User: How can a nanobody grip a site where greasy strand side chains lie among polar groups and lysine-bearing loops? The target is a pyridoxamine 5'-phosphate oxidase N-terminal domain-containing protein.

Target sequence: MNEEIKKIIEENPLALATINKKGEPDIIAVASVKLKDNKIIITDNYMKTTIENIEYNPNISLVGWNKKMEGYNIRGIAEYFIKGAWIDYVKSIPENKDEPCKGAIVIEIKQYKKSK

Starting nanobody: QVQLQESGGGLVQAGGSLRLSCAASGRTSSILQRGWYRQAPGKEREFVATIDRKGDTGYADSVKGRFTISRDNAKNTVYLQMNSLKPEDTAVYYCAALALEFDEGAQELQIILYWGQGTQVTVSS

Folding the sequences together gives this model.
């Protein structure tokens, strides 16, 4: 993973798409996203539908971009944790200090491509 | 799809001004940001200026204070006002639009960068 994609993921809001049981997309903005151990880690503070979608269909699409219109398109497989090492990790993130940290979405990156 | 068309380029003396325009057509509601890049001969294309949907702007250091990006939403048009032009500003100027789209077939989000054809700006000494 190069430094450019790490900066885009960690320093900018991202858009995350998940698919519901009807095959329809649900799209949300996510912030406080980290790249750790070559996985994308998203803190769940208040999500409901997105978690239900991930548990039904773990395939996700994620995009991020910066102020200079440099962007990445990302596909991955998500897993959701409410206990264990990943939840401990998200609770340790300084930006999450006063947040519920209900769970952690951990994404194995399958593919990424710079927009050009 | 989004189509972009630049206009307003030309030849100008150093210290002069030009205003570039970029009209957008097609599926413009998906556009998140508009901007300008430029490419001088033998150089890589470089960022010049950007404006988002809220009207927040950004500039490359080399043009700050001299160039101003603005927009007219009724005309789907973005402008680049270039003042105090220098010979090193000579380049082909490209309008760009960043769009967020959902591809129903692939069921994935896509960030797509659309480009205009470019307009030549030449600054003589």
């Amino acid at each position: 993973m190069n430094e450019e994609i790490k900066k885009i993921i960690e320093e900018n809001p991202l858009a995350l798409a998940t698919i519901n049981k009807k095959g329809e997309p649900d799209i949300i903005a996510v912030a406080s996203v980290k790249l750790k151990d070559n996985k994308i880690i998203i803190t769940d503070n208040y999500m409901k539908t997105t978690i239900e979608n991930i548990e039904y269909n773990p395939n996700i699409s994620l995009v991020g971009w910066n102020k200079k219109m440099e962007g990445y398109n990302i596909r991955g497989i998500a897993e959701y944790f409410i206990k264990g090492a990943w939840i401990d990790y998200v609770k340790s993130i300084p930006e999450n200090k006063d947040e519920p940290c209900k769970g952690a979405i951990v994404i194995e990156i399958k593919q990424y491509k710079k927009s050009k | 799809q989004v189509q972009l068309q630049e206009s307003g380029g030309g030849l100008v003396q150093a210290g002069g001004s030009l205003r570039l325009s970029c009209a957008a057509s097609g599926r413009t509601s998906s556009i998140l940001q508009r901007g300008w890049y430029r490419q001088a001969p033998g150089k890589e294309r470089e960022f010049v200026a950007t404006i988002d949907r809220k009207g927040d702007t950004g500039y490359a250091d080399s043009v700050k204070g001299r160039f101003t990006i603005s927009r007219d939403n009724a005309k789907n048009t973005v402008y680049l006002q270039m003042n105090s032009l220098k010979p090193e500003d000579t380049a082909v100027y490209y309008c760009a639009a960043l769009a967020l789209e959902f591809d129903e077939g692939a069921q994935e989000l896509q960030i797509i960068l659309y480009w205009g054809q470019g307009t030549q700006v030449t600054v003589s000494s």

Reply: It has to cover nonpolar surface while leaving polar groups access to water or a partner. All structures and binding changes here are computed predictions, unconfirmed by measurement. Numbering runs sequentially along each chain, without an antibody scheme. Mutations are in the binder, and each variant is compared with the parent sequence, the best design so far.

User: What does I111R do in CDR3?

Reply: The modelled interaction gets far weaker. Isoleucine rests against target V63, W65 and S115, with a backbone hydrogen bond to N73. The arginine variant has no reliable pose, plausibly because a long, charged side chain suits that largely nonpolar patch poorly.

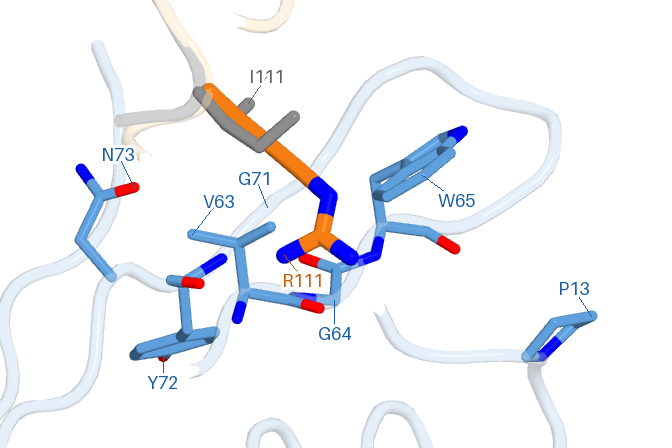
I111R laid onto the parent's pose, with the old side chain gray, the new one orange and target residues, including V63, W65 and N73, blue. Only one of the repeated predictions is pictured each time, with dashes for its possible hydrogen bonds; some don't hold up in repeat predictions, and the text doesn't count them.

User: And Q33L in CDR1?

Reply: It strengthens the modelled interaction and joins the parent sequence. Glutamine hydrogen-bonds to the backbone of target K67 and touches M69. Leucine gives up that bond and packs against both residues, while binder A96 gains target M69 and binder I111 gains target G71 and Y72. Nonpolar packing seems worth more here than the hydrogen bond.

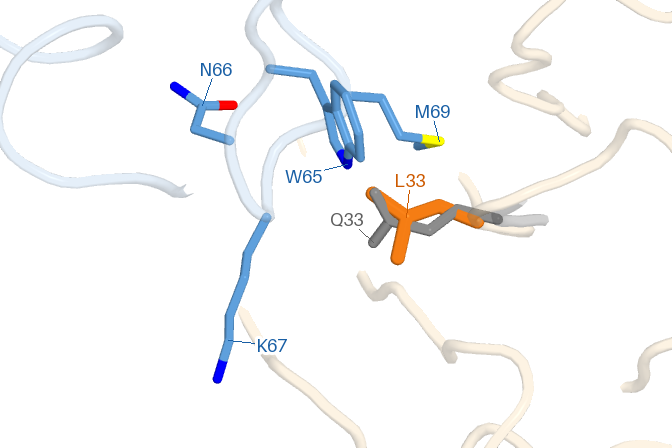
Q33L beside target W65, K67 and M69.

User: What about L33H together with I111Y?

Reply: The pair leaves the modelled interaction much weaker. In the parent sequence, L33 meets target K67 and M69, and I111 lies on target V63, W65, G71 and Y72. The variant cannot be placed confidently, and the effects of the two rings cannot be separated.

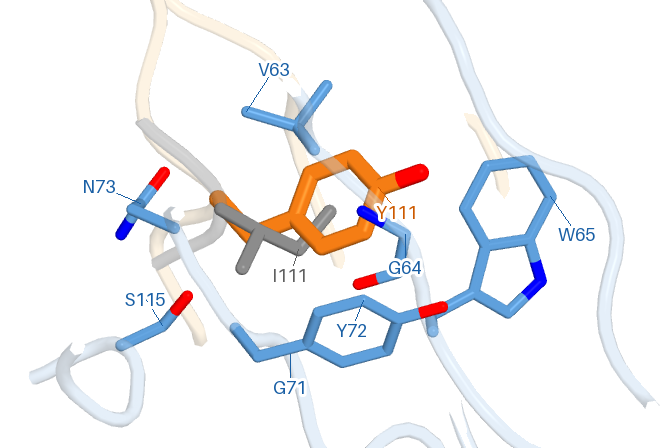
I111Y near target V63, W65 and Y72.

User: How does F102W in CDR3 fare?

Reply: The modelled interaction gets stronger, so this mutation is kept. Phenylalanine touches target A17, P25 and I27; tryptophan exchanges I27 for I19, which binder Q107 stops touching. The broader ring probably covers this hydrophobic strand surface better.

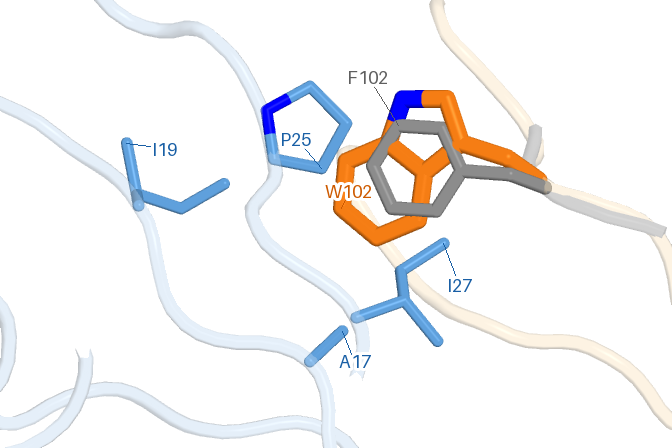
F102W with target A17, I19, P25 and I27.

User: What happens with A97D?

Reply: The modelled interaction stays about the same, and alanine is retained. This CDR3 alanine has no consistent target contact, and aspartate only grazes target M69. Small shifts elsewhere, including binder T50 replacing binder Y37 against that methionine, bring no clear benefit.

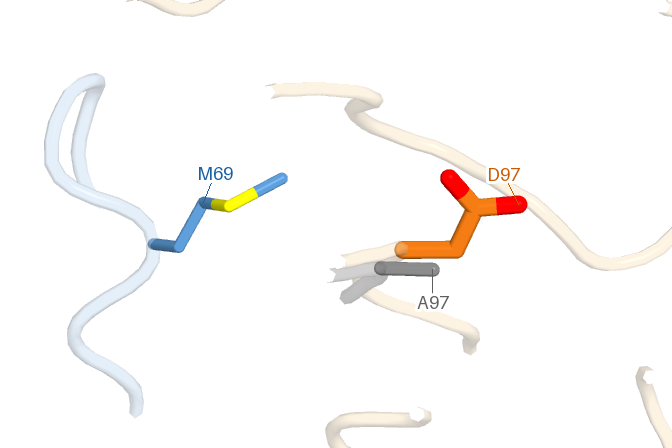
A97D near target M69.

User: And I111W?

Reply: It greatly weakens the modelled interaction. Isoleucine sits against target W65 and G71, its backbone bonded to N73, whereas tryptophan yields no dependable pose. Since tryptophan is uncharged, bulk may be a problem it shares with arginine.

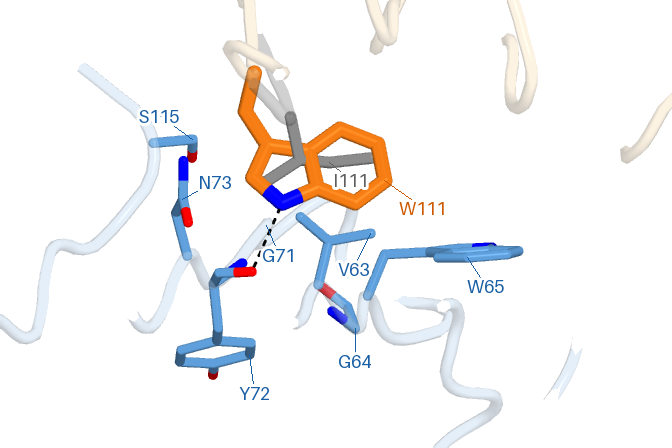
I111W beside target W65, G71 and N73.

User: What does L33K do?

Reply: The modelled interaction becomes weaker. Like leucine, lysine reaches target K67 and M69, though binder A96 loses the methionine. Placing a positive charge beside the target's lysine loop is a likely cost.

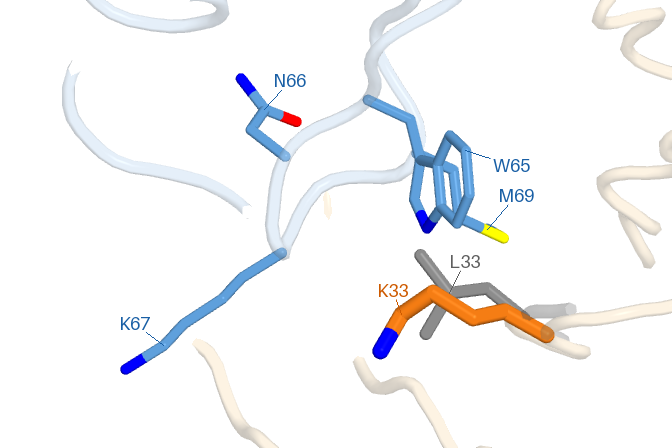
L33K with target K67 and M69.

User: How about L109Y with I111L, both in CDR3?

Reply: Together they make the modelled interaction far weaker. Binder L109 nestles among target A15, L16, A17, I27 and V63 and makes a backbone hydrogen bond to S61; tyrosine keeps only I27. Leucine at 111 retains target W65, G71 and the N73 bond, and adds V63. That points toward the tyrosine, although this pair alone cannot establish it.

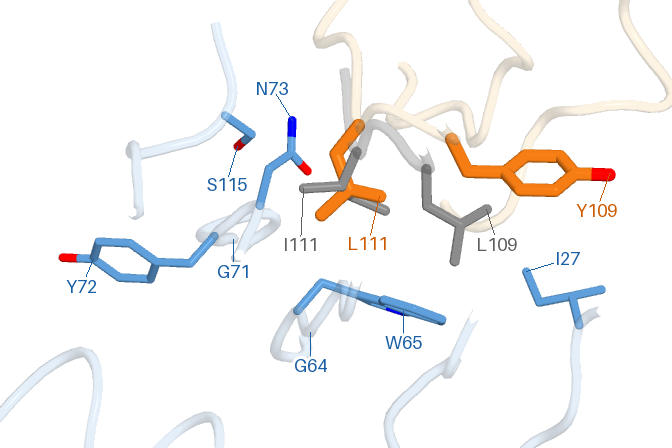
L109Y and I111L with target I27, W65 and N73.

User: And L100N with L109W?

Reply: A much weaker modelled interaction results, and the binder shifts position. At CDR3 position 100, asparagine keeps target V63, loses A15 and hydrogen-bonds to S61 and N73. Tryptophan leaves most of leucine's partners for a patch including target T18, I19, P25 and I60, while binder W102 loses target A17 and P25. The new contacts apparently fail to repay the disrupted packing, but neither mutation is isolated.

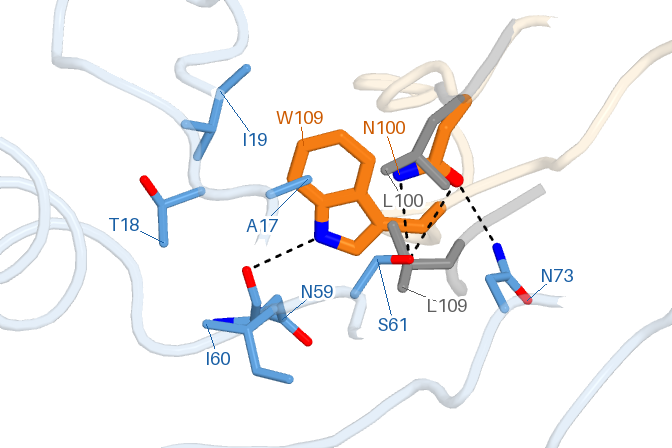
L100N and L109W, with the old binder laid onto the new pose, near target I19, S61 and N73.

User: What does L98W do in CDR3?

Reply: The modelled interaction weakens sharply. Leucine lies against target W65 and M69, and no trustworthy pose emerges with tryptophan. The space beside those residues may be too tight for its double ring.

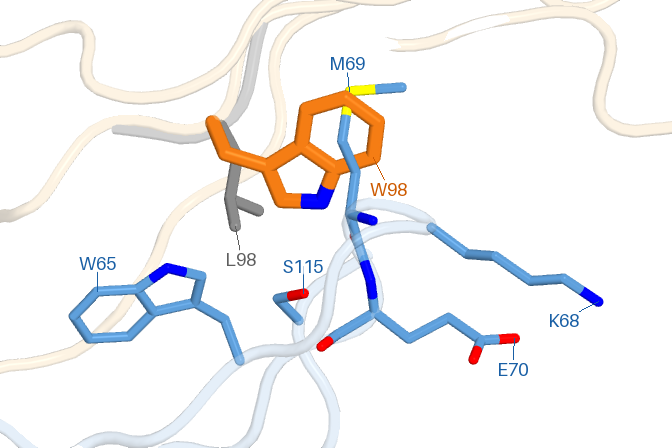
L98W laid onto the parent's pose, near target W65, M69 and E70.

User: And L98Y?

Reply: This too makes the modelled interaction far weaker. Leucine's fit against target W65 and M69 gives way to an uncertain placement, suggesting that a single ring bearing a hydroxyl is also hard to accommodate.

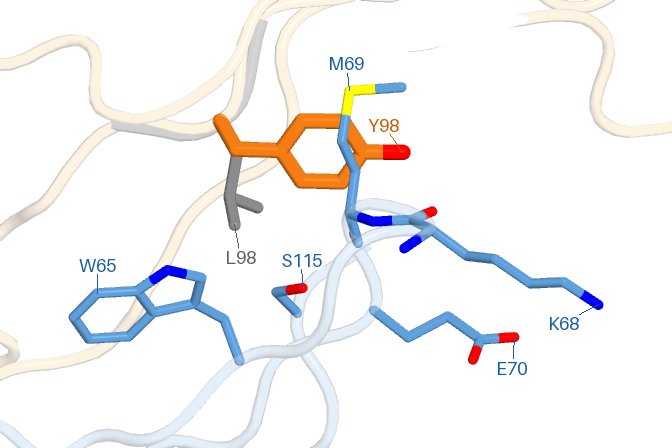
L98Y laid onto the parent's pose, beside target W65, M69 and E70.

User: What follows from W102M?

Reply: The modelled interaction gets weaker. Methionine keeps target P25 and picks up I27 but loses tryptophan's contacts with A17 and I19, the latter passing back to binder Q107. A thin, flexible chain probably covers this surface less well than a broad ring.

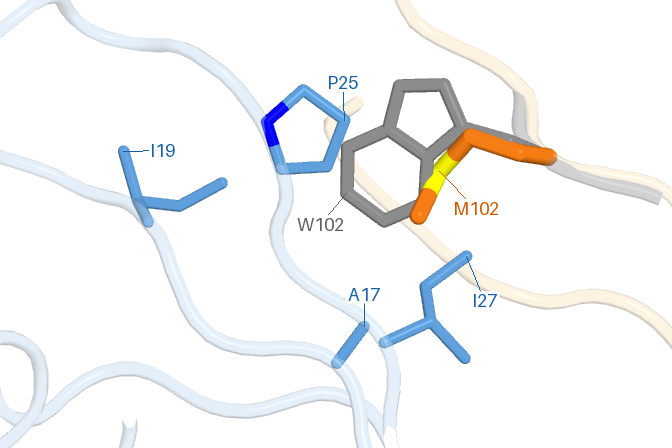
W102M with target A17, I19, P25 and I27.

User: What about A106E in CDR3?

Reply: It leaves the modelled interaction essentially unchanged and is not carried forward. Both residues hydrogen-bond to target R75 through their backbone, and glutamate adds no salt bridge. The side chain appears to matter little.

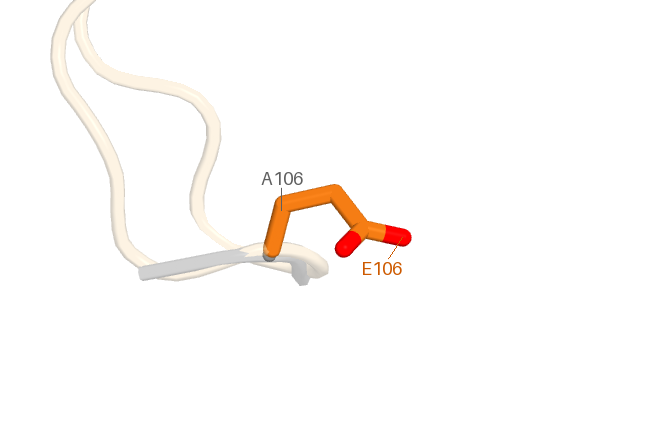
A106E, with no target residue close enough to draw.

User: How does L98F compare?

Reply: The modelled interaction is weaker than with leucine. Phenylalanine keeps target W65 and M69 and adds E70, but binder I111 loses target G71 and binder L113 loses target M69. The ring seems to fit at its neighbours' expense.

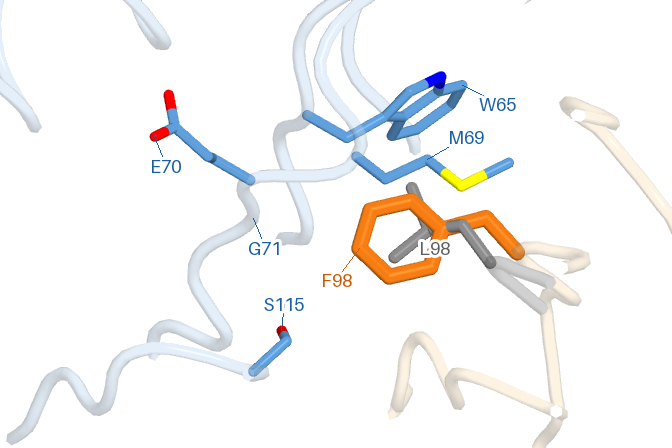
L98F beside target W65, M69 and E70.

User: And L109F?

Reply: It makes the modelled interaction much weaker. Leucine occupies the patch formed by target A15, L16, A17, I27 and V63, while phenylalanine gives no reliable placement. Both are hydrophobic, so size and shape are the likely difficulty.

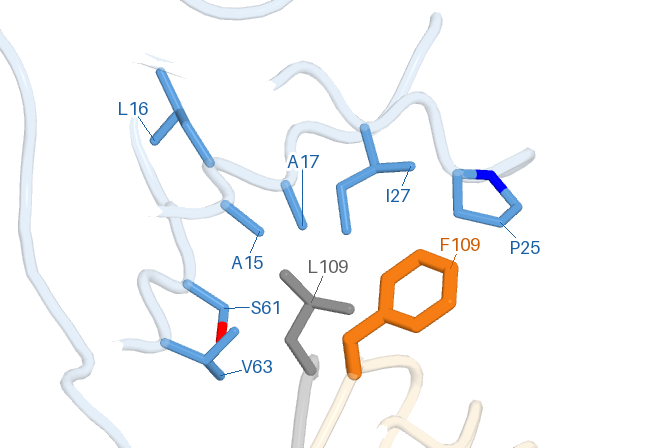
L109F among target A15, A17, I27 and V63.

User: What about L109Y with Q110Y?

Reply: The modelled interaction again gets far weaker. Tyrosine at 109 touches target A17, P25 and I27 but loses A15, L16, V63 and the S61 bond. At binder position 110, either residue merely brushes target V63 and N73. Position 109 is the likelier cause, given L109F, though Q110Y is not tested alone.

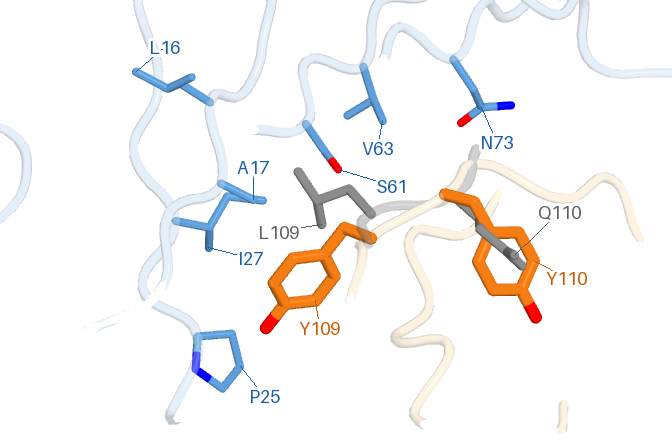
L109Y and Q110Y near target A17, I27, V63 and N73.

User: What do G58A and L113I do together?

Reply: They strengthen the modelled interaction, and both enter the parent sequence. In CDR2, alanine reaches target K67 where glycine has no steady contact. In CDR3, isoleucine keeps leucine's contact with target M69 but drops K116 in this model. Other contacts shift in both directions, so neither mutation can take the credit alone.

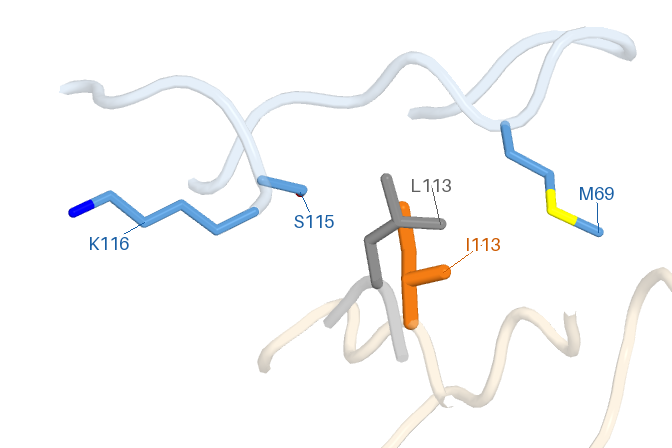
L113I beside target M69, S115 and K116.

User: And I111L by itself?

Reply: The modelled interaction gets stronger, and leucine is kept. It preserves isoleucine's contacts with target V63, W65 and S115 and the backbone bond to N73, and also reaches G71. Moving the branch point probably improves the fit without adding bulk. This further implicates tyrosine in the earlier pairing of I111L with L109Y, although the parent sequence differs.

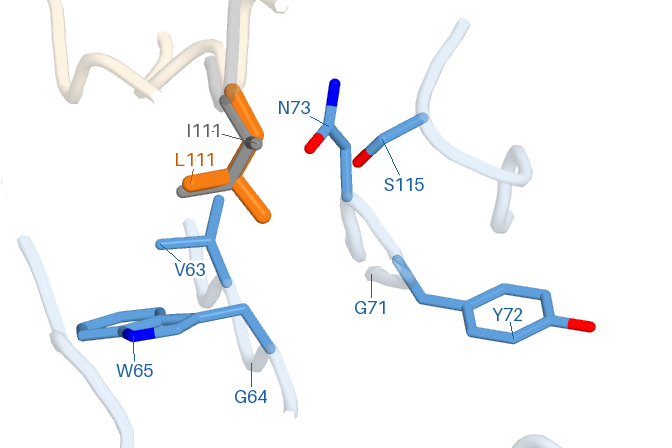
I111L with target V63, W65, G71 and S115.

User: Which design ranks best overall?

Reply: The one carrying Q33L, G58A, F102W, I111L and L113I. Its modelled interaction is far stronger than the starting nanobody's, and its interface is predicted with confidence.

Its sequence: QVQLQESGGGLVQAGGSLRLSCAASGRTSSILLRGWYRQAPGKEREFVATIDRKGDTAYADSVKGRFTISRDNAKNTVYLQMNSLKPEDTAVYYCAALALEWDEGAQELQLIIYWGQGTQVTVSS

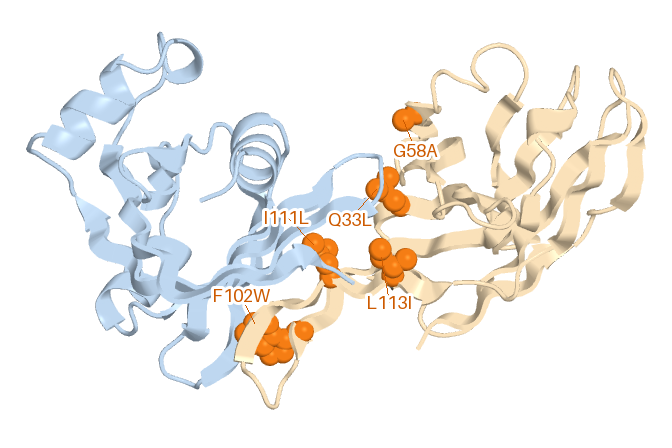
The whole final complex, with the target pale blue, the binder pale orange and side chains that differ from the start as orange spheres.

User: So what does this target want from a binder?

Reply: The predictions favor closely fitted nonpolar side chains along its strands. That means binder leucines at 109 against target A15, L16, A17, I27 and V63, at 111 against target V63, W65 and G71, and at 98 against target W65 and M69. Binder position 102 suits a broad tryptophan over target A17, I19 and P25.

Near target K67 and M69, they favor leucine at binder position 33, with binder A58 and I113 supported only as a pair. Polar contacts frame this packing: backbone hydrogen bonds run from CDR3 to target S61, N73 and R75, and binder E108 forms a salt bridge with target R75.

In the binder, acids at 97 and 106 bring no predicted gain. The predictions argue against positive charge at 33 or 111, methionine at 102, and aromatic rings at 98, 109 or 111.